# Tuning a nanobody against a Bacillus PqqD family protein

The target, a PqqD family protein from Bacillus: MNITYVKKDSVVFTEVDGEAVLLDTKAGTYFGLDEMGSFVWRQIENKLNADEIIELVKDNYEIDSSQLDIIKNDIGSFLSKLEEKSLVYQGDQK

The starting nanobody: QVQLVESGGALVQPGGSLRLSCAASGFVSGISSIRWYRQAPGKEREWVAAIRLVYDVKTYEDSVKGRFTISRDDARNTVYLQMNSLKPEDTAVYYCAAHLERGFLAPIREEDYKHWGQGTQVTVSS

Predicted complex (target, then binder):
Amino acid sequence: MNITYVKKDSVVFTEVDGEAVLLDTKAGTYFGLDEMGSFVWRQIENKLNADEIIELVKDNYEIDSSQLDIIKNDIGSFLSKLEEKSLVYQGDQK
Amino acid sequence: QVQLVESGGALVQPGGSLRLSCAASGFVSGISSIRWYRQAPGKEREWVAAIRLVYDVKTYEDSVKGRFTISRDDARNTVYLQMNSLKPEDTAVYYCAAHLERGFLAPIREEDYKHWGQGTQVTVSS
């Protein structure tokens, strides 16, 4: 599936006490991100689709090919969770 | 439950090396990542390094890159932090924490998904 997720305008990426945070400025809610989550968020801001994000994560972290299905599933779950939390929405497909 | 015990903290001179250990017991199969934090006197606890176990992905805070190396020994349920080229500013109590949550998006209350050790003191001084 070649979905491009788009961040909502109200959501900003920031740091709180040195920790990466997504803040929904309209809802007043926020969520922590770890280092890999932050890397993925940057790719969402750059409008990459899910397949492109998975490839960049694999390459950037040198993840072994034997773990590719696992990382695909985990990234897919992360993207779905962001949508469930109303931090992103599905954009146009290419 | 997960229990963590840190060890290996000591007094060393600048330029010295130490290896810290984070030994896990209890429900160790549920651990998704081990993270190292440190807290210097009068400062907030800060993240130092992490290993996400399922992918063997290791990440480091910028000030320790190239000097600190995280590794694992699955047979002993232990994660190590090798610290080389130590500087006075590395002086702190070092903590390991286990995350059970596999995802990249943490809940609002991060304490609910972390288990902490008691800490081990590292002092870098002449």
């Amino acid at each position: 599936m070649n979905i491009t997720y788009v961040k909502k305008d109200s959501v900003v990426f920031t740091e709180v006490d040195g920790e990466a945070v997504l803040l929904d400025t309209k809802a007043g809610t926020y969520f922590g991100l770890d280092e890999m989550g932050s890397f993925v968020w940057r790719q969402i801001e750059n409008k990459l689709n899910a397949d492109e994000i998975i490839e960049l994560v694999k390459d950037n972290y040198e993840i072994d090919s034997s773990q590719l299905d696992i990382i695909k599933n985990d990234i897919g779950s992360f993207l779905s969770k962001l949508e469930e939390k109303s931090l992103v929405y599905q954009g146009d497909q290419k | 439950q997960v229990q963590l015990v840190e060890s290996g903290g000591a007094l060393v001179q600048p330029g010295g090396s130490l290896r810290l250990s984070c030994a896990a017991s209890g429900f160790v199969s549920g651990i998704s990542s081990i993270r190292w934090y440190r807290q210097a006197p009068g400062k907030e606890r800060e993240w130092v390094a992490a290993i996400r176990l399922v992918y063997d992905v290791k990440t480091y805070e910028d000030s320790v890159k190239g000097r600190f190396t995280i590794s694992r020994d699955d047979a002993r349920n232990t994660v190590y932090l090798q610290m080389n080229s130590l500087k006075p500013e590395d002086t702190a109590v070092y903590y390991c924490a286990a995350h059970l949550e596999r995802g990249f998006l943490a809940p609002i209350r991060e304490e609910d998904y972390k288990h902490w050790g008691q800490g081990t003191q590292v002092t870098v001084s002449s």

The site combined a strand edge with a helical surface. The nanobody's CDR3 made backbone hydrogen bonds to target Gly32 and Asp34 and laid side chains against target Phe31, Phe78 and Leu82. CDR2 covered the neighbouring hydrophobic patch of target Met36, Tyr61, Ile63, Ile70 and Ile71. The target's acidic Asp34, Glu35 and Asp74 formed salt bridges with binder Arg52, Arg35 and Arg102, respectively.

All the structures and binding effects here came from computation, and none was measured. Residues are numbered sequentially along each chain, without an antibody numbering scheme. Each candidate was made from the baseline, the best design up to that point.

## 1. Val57→Trp, Thr59→Tyr and Ala106→Ser

In CDR2, Val57 lay against target Met36, Tyr61 and Ile63, and Thr59 against target Glu35 and Tyr61. In CDR3, Ala106 shared a backbone hydrogen bond with target Gly32. Together, the swaps seemed to hurt predicted binding. The complex could not be modelled reliably; the larger rings may have crowded the helical patch, but no single swap could be blamed.

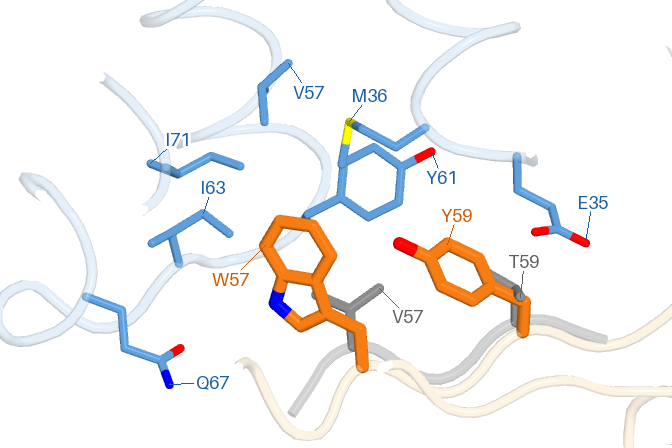
Val57→Trp and Thr59→Tyr near target Glu35, Met36, Tyr61 and Ile63, with old side chains in gray, new ones in orange and target residues in blue. Dashes in these pictures mark polar contacts in a single prediction; only those that persist from model to model count as bonds in the text.

## 2. Leu105→Phe

Leu105 in CDR3 touched target Phe31, Phe78 and Leu82. With phenylalanine there, the candidate was predicted to rank above the baseline, and it took over that role. The ring kept those partners and also reached target Leu33, Lys81 and Lys85, so broader coverage of this partly aromatic surface was one possible explanation.

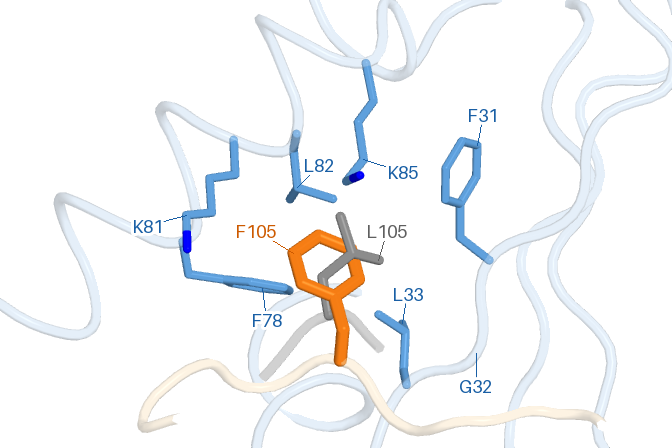
Leu105→Phe among target Phe31, Leu33, Phe78, Lys81, Leu82 and Lys85.

## 3. Ala106→Lys

Besides its backbone bond to target Gly32, binder Ala106 now rested on target Leu33 and Asp34. Computed binding remained comparable after the swap, and alanine stayed. Lysine preserved the backbone bond and touched target Gly32 and Leu33, but formed no salt bridge despite the acids nearby.

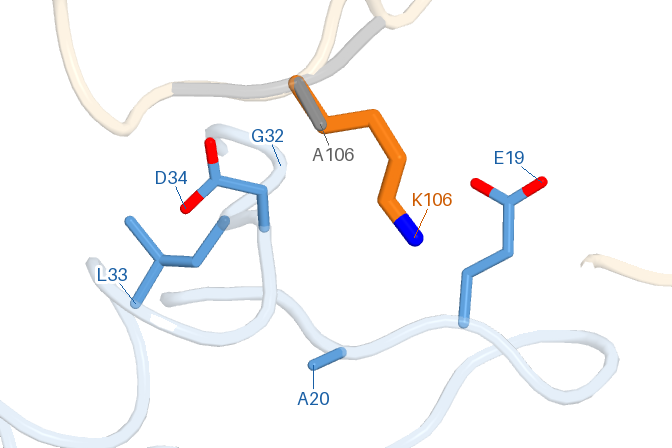
Ala106→Lys beside target Glu19, Gly32, Leu33 and Asp34.

## 4. Tyr55→Asn

Tyr55 in CDR2 sat among target Met36, Ile63, Ile70 and Ile71 and hydrogen-bonded to target Asp74. The change appeared to hurt predicted binding badly and was dropped. No dependable binding geometry emerged. Asparagine was probably too short and polar to stand in for a ring on such a hydrophobic patch.

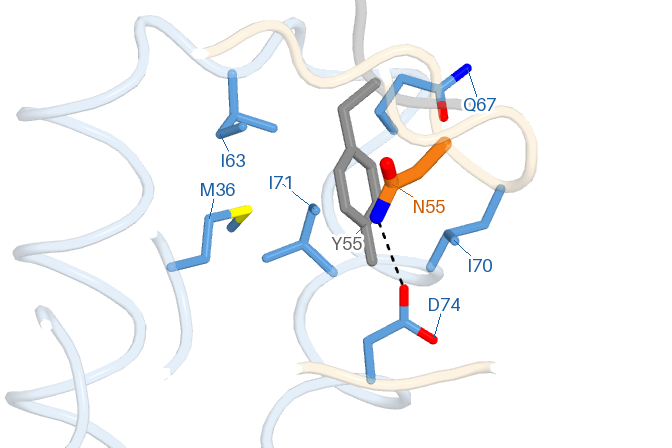
Tyr55→Asn with target Met36, Ile63, Ile70, Ile71 and Asp74.

## 5. Phe105→Ser

Binder Phe105 spanned target Phe31, Leu33, Phe78, Lys81, Leu82 and Lys85. With serine, the candidate ranked alongside the baseline in predicted binding, and phenylalanine was retained. Serine touched only target Phe31, and binder Tyr55 lost contact with target Met36 and Ile63. The contacts did not explain why so much lost packing was tolerated, which cautioned against attributing the earlier phenylalanine gain to coverage alone.

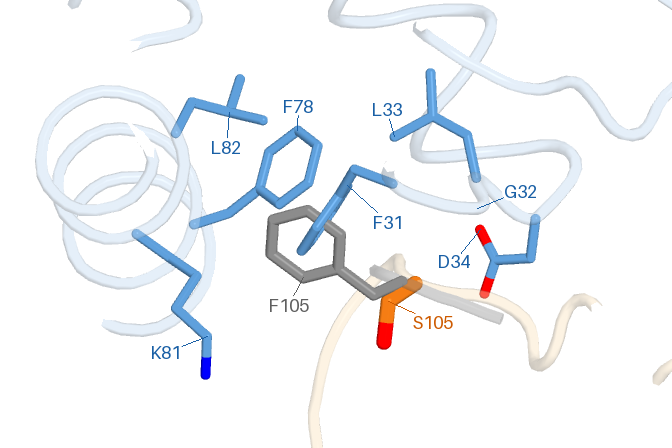
Phe105→Ser near target Phe31, Leu33, Phe78, Lys81 and Leu82.

## 6. Ala106→Ile

Binder Ala106, held by its backbone to target Gly32, offered only a methyl side chain beside target Leu33 and Asp34. Modelled binding improved after this swap, and the candidate became the baseline. Isoleucine kept those interactions and added packing against target Glu19 and Gly32. Its branched side chain favors an extended backbone, so it may have supported the strand pairing while filling space beside it.

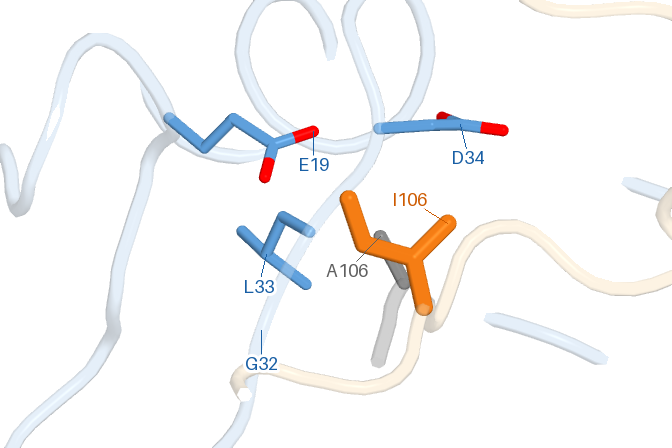
Ala106→Ile against target Glu19, Gly32, Leu33 and Asp34.

## 7. Phe104→Arg and Tyr113→Arg

Phe104 in CDR3 nestled among target Met36, Gly37, Asp74, Ile75 and Phe78, its backbone bonded to that of target Asp34. Binder Tyr113 only grazed target Glu19. The pair of swaps looked very damaging to predicted binding and was discarded. The nanobody could not be placed with confidence. Putting a charge in the ring's largely nonpolar pocket was the likelier cause, though this candidate did not separate the swaps.

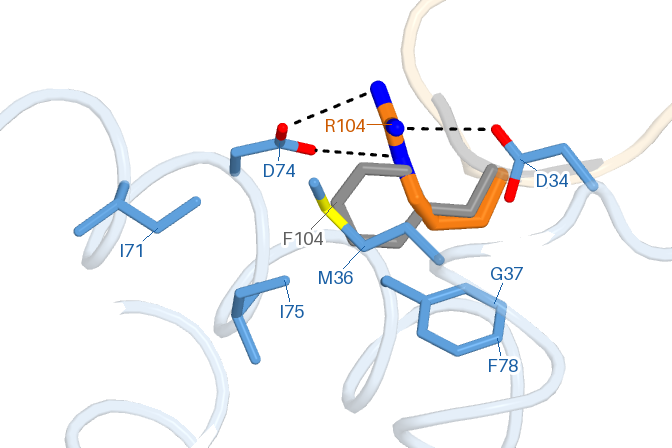
Phe104→Arg among target Asp34, Met36, Gly37, Asp74, Ile75 and Phe78.

## 8. Phe104→Gly

This swap removed the binder ring lying between target Met36, Gly37, Ile75 and Phe78. With glycine, the candidate was predicted to rank far below the baseline, and its position on the target was uncertain. No charge had been introduced, so losing the phenylalanine was apparently enough. Glycine probably left the pocket empty and may also have loosened the loop.

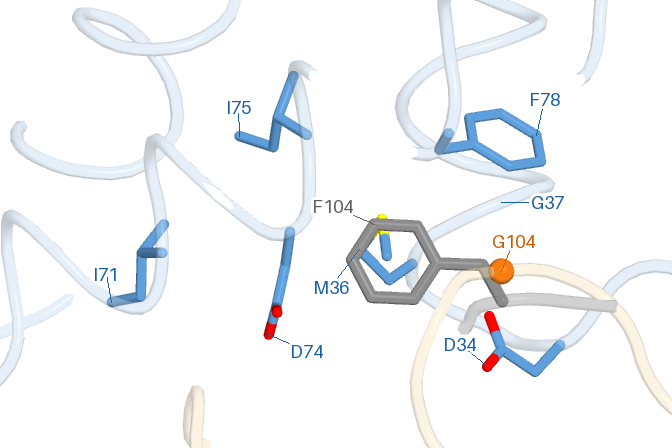
Phe104→Gly with target Met36, Gly37, Ile75 and Phe78.

## 9. Ile106→Ser

Binder Ile106 lay along target Glu19, Gly32, Leu33 and Asp34. Predicted binding deteriorated with serine, so isoleucine stayed. The backbone bond to target Gly32 survived, but serine packed only against target Asp34, and the binder's framework residues Tyr37 and Trp47 lost their packing with target Glu19. Nonpolar bulk here thus seemed to add something beyond the backbone pairing.

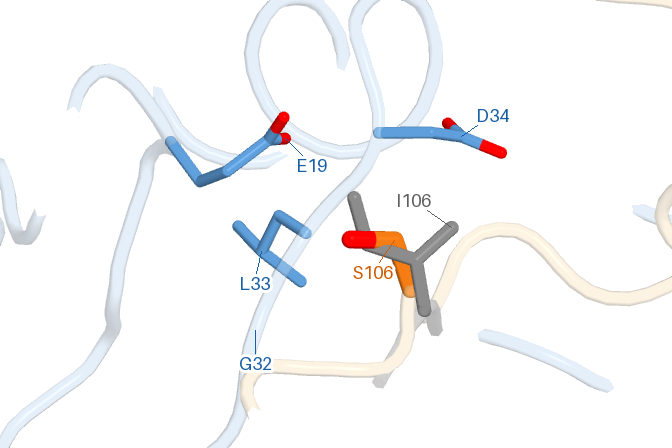
Ile106→Ser beside target Glu19, Gly32, Leu33 and Asp34.

## 10. Phe104→Ser and Ile106→Val

Binder Phe104 filled the pocket by target Gly37 and Ile75, while binder Ile106 followed the target strand at Gly32. Shrinking both seemed to hurt computed binding severely, and neither swap was kept. Serine merely brushed target Phe78 and Lys81, valine touched target Phe31, and the backbone bonds at both positions disappeared. Binder Arg35 and Tyr37 also lost their salt bridge and hydrogen bond to target Glu19. The glycine result pointed to the missing ring, leaving valine's share unknown.

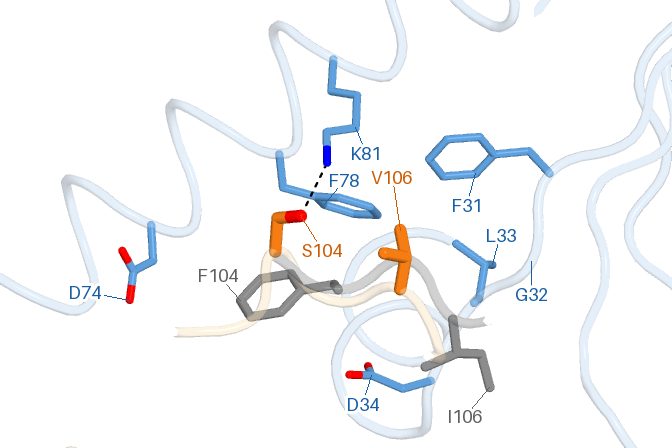
Phe104→Ser and Ile106→Val near target Phe31, Gly32, Asp34, Phe78 and Lys81.

## 11. Ser33→Thr and Arg52→Lys

Ser33 in CDR1 had no persistent contact with the target, whereas Arg52 in CDR2 paired with target Asp34 and leaned on Met36. With both swaps, the candidate ranked above the baseline as a predicted binder and replaced it. Lysine kept arginine's partners, and threonine made no lasting contact. Binder Trp47 gained packing with target Gly18, while binder Glu46 came near the like-charged target Asp17. These small changes did not clearly explain the gain, and neither swap could take the credit alone.

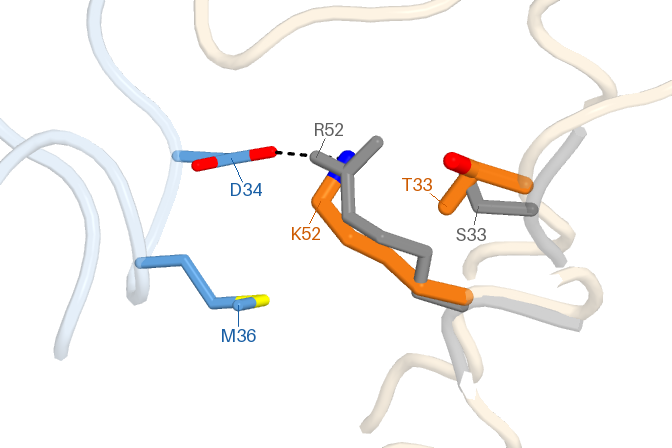
Arg52→Lys and Ser33→Thr, shown with target Asp34 and Met36.

## 12. Ile108→Val

Ile108 in CDR3 covered target Val21, Tyr30, Phe31 and Gly32. Modelled binding remained comparable after the swap, so the baseline stood. Valine gave up only the contact with target Gly32, suggesting that isoleucine's extra carbon contributed little on this strand surface.

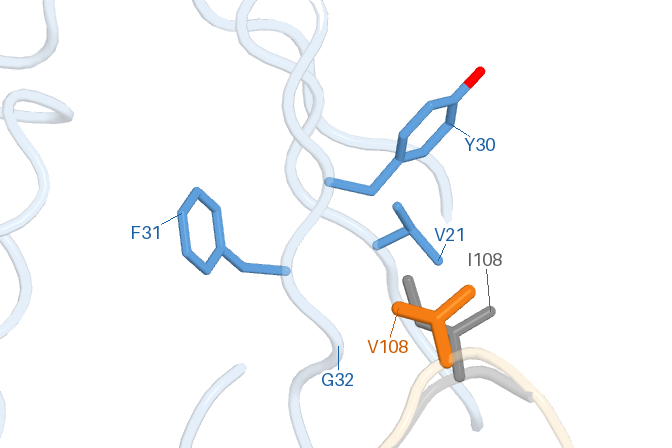
Ile108→Val against target Val21, Tyr30, Phe31 and Gly32.

## 13. Thr33→Ser, Ile108→Val and Glu110→Pro

Of these binder residues, only Ile108 touched the target consistently, at Val21 and from Tyr30 to Gly32. The combination seemed to do little to predicted binding and was not adopted. Valine again lost target Gly32, while the new serine and proline made no regular contacts. That position 33 could revert hinted that binder Lys52 had mattered more in candidate 11, although the accompanying swaps blurred the comparison.

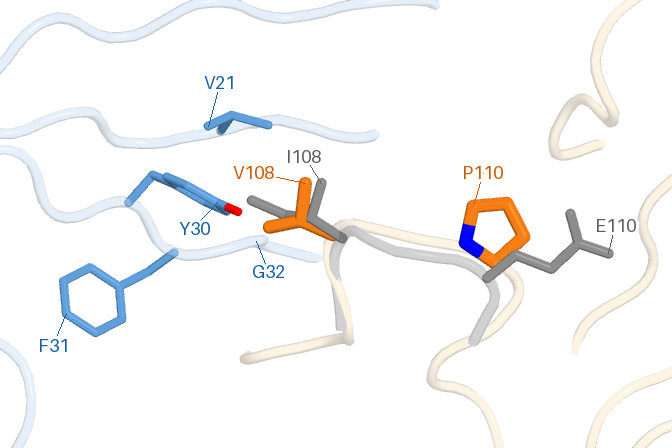
Ile108→Val and Glu110→Pro with target Val21, Tyr30, Phe31 and Gly32.

## 14. Leu53→Phe

Leu53 sat in CDR2 without a stable partner on the target. With phenylalanine, the candidate was expected to bind about as well as the baseline, which stayed in place. The ring found no partner either. Some contacts shifted elsewhere, including the loss of binder Ile106's packing with target Glu19, with no evident net effect.

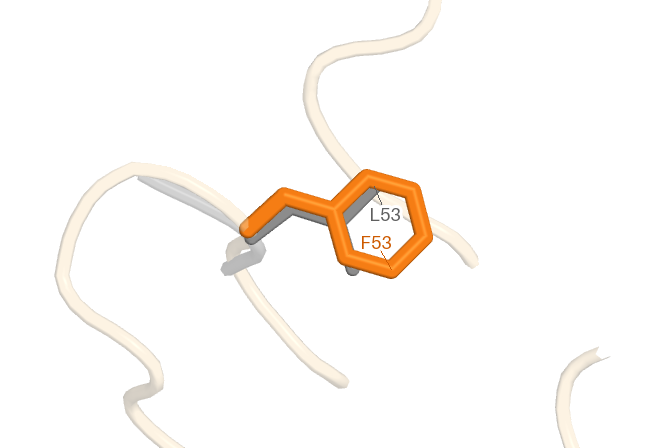
Leu53→Phe, with no target residue close enough to be drawn.

## 15. Leu53→Phe, His99→Leu and Ile108→Val

Neither Leu53 in CDR2 nor His99 in CDR3 engaged the target steadily, while binder Ile108 lay on target Val21, Tyr30, Phe31 and Gly32. Predicted binding improved, and all three swaps entered the baseline. Valine touched only target Tyr30 and Phe31, and the other new residues made no lasting contacts, so the interface offered no explanation. Since the swaps at 53 and 108 had each been neutral alone, Leu99 may have helped shape CDR3, but it was never isolated and the effect could have required the combination.

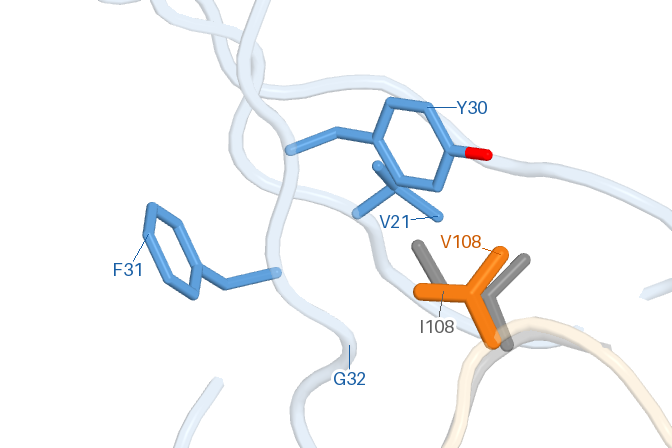
Ile108→Val beside target Val21, Tyr30, Phe31 and Gly32.

## 16. Phe104→Ile

Binder Phe104 still sat among target Met36, Gly37, Asp74, Ile75 and Phe78, with its backbone bonded to target Asp34. The swap appeared to hurt modelled binding greatly and was rejected. Isoleucine only skimmed target Asp34 and Asp74, and the nanobody shifted so that its Phe105 took over the backbone bond and touched target Met36. Binder Arg35 and Tyr37 let go of target Glu19. Hydrophobicity alone was apparently insufficient, and the pocket probably preferred a flat ring.

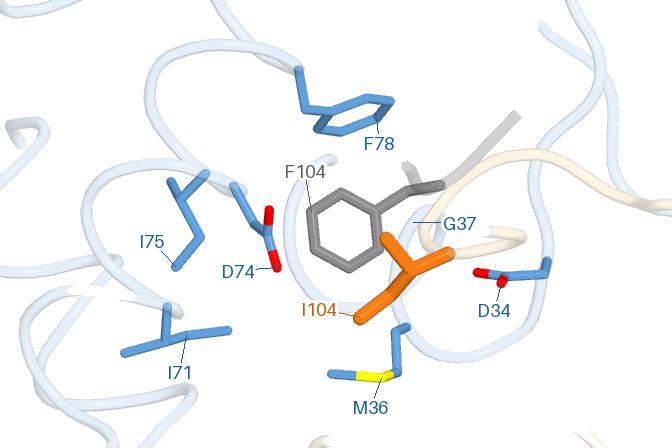
Phe104→Ile near target Asp34, Met36, Gly37, Asp74, Ile75 and Phe78.

## 17. Tyr55→Phe

Binder Tyr55 combined a hydrogen bond to target Asp74 with packing against target Met36, Ile63, Ile70 and Ile71. With phenylalanine, the candidate was predicted to rank below the baseline, and tyrosine stayed. The ring held most of its neighbours and gained target Gln67, as did the backbone of binder Val54, but it lost target Met36 and the hydrogen bond. The hydroxyl therefore seemed useful, perhaps partly for positioning the ring.

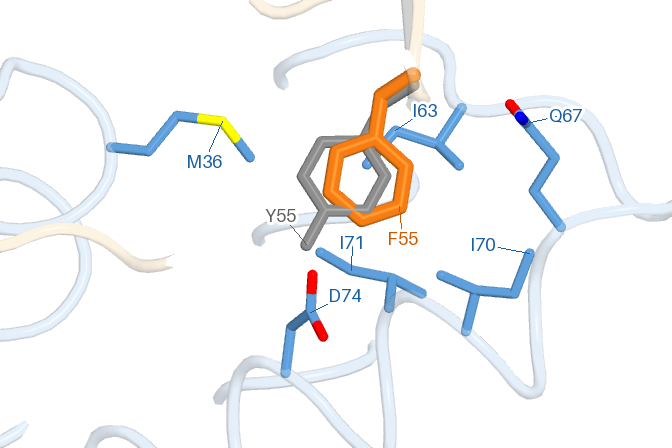
Tyr55→Phe among target Met36, Ile63, Gln67, Ile70, Ile71 and Asp74.

## 18. Lys52→Phe

Binder Lys52 formed a salt bridge with target Asp34 and rested against Met36. Computed binding deteriorated after the swap, so lysine was kept. Phenylalanine touched the same target residues but could not pair with the carboxylate, which made the lost positive charge the likely cause.

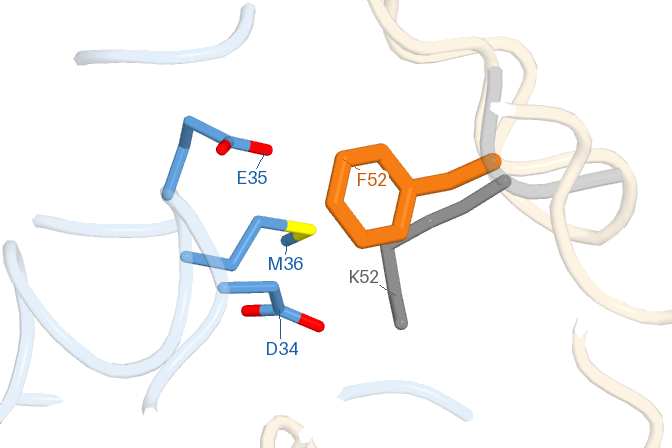
Lys52→Phe beside target Asp34, Glu35 and Met36.

## The resulting design and what the target favored

The best design overall was candidate 15: QVQLVESGGALVQPGGSLRLSCAASGFVSGISTIRWYRQAPGKEREWVAAIKFVYDVKTYEDSVKGRFTISRDDARNTVYLQMNSLKPEDTAVYYCAALLERGFFIPVREEDYKHWGQGTQVTVSS

It carried Ser33→Thr, Arg52→Lys, Leu53→Phe, His99→Leu, Leu105→Phe, Ala106→Ile and Ile108→Val. It was predicted to be a far better binder than the starting nanobody, and its interface was modelled with confidence.

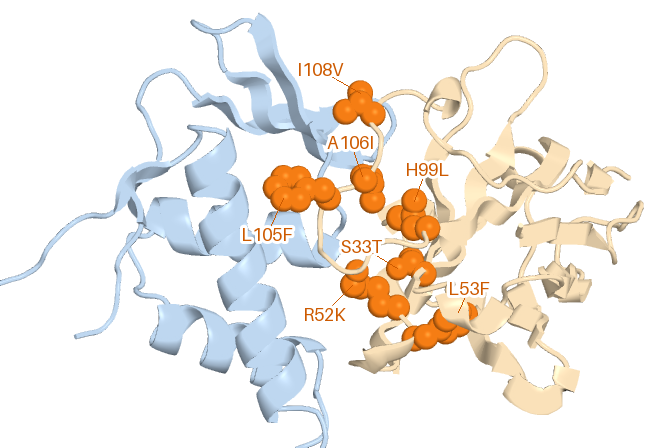
The whole final complex, with the target in pale blue, the binder in pale orange and side chains that differ from the start as orange spheres.

Above all, the predictions favored keeping the binder's aromatic anchors: Phe104 in the pocket by target Met36, Gly37, Ile75 and Phe78, and Tyr55 on the adjoining patch with its hydroxyl reaching target Asp74. They also favored a positive side chain at binder position 52, facing target Asp34, and isoleucine at 106, where the backbone paired with target Gly32. Binder Arg35, Tyr37 and Trp47 gathered around target Glu19 in the final model, and binder Arg102 paired with target Asp74, though none of these was varied.

There was more latitude at binder position 105, where phenylalanine beat leucine but serine did about as well as phenylalanine, and at 108, which accepted isoleucine or valine. The predictions argued against replacing Phe104 with a small, charged or branched residue, taking the ring or hydroxyl from Tyr55, trading the charge at 52 for a ring, or reducing Ile106 to serine.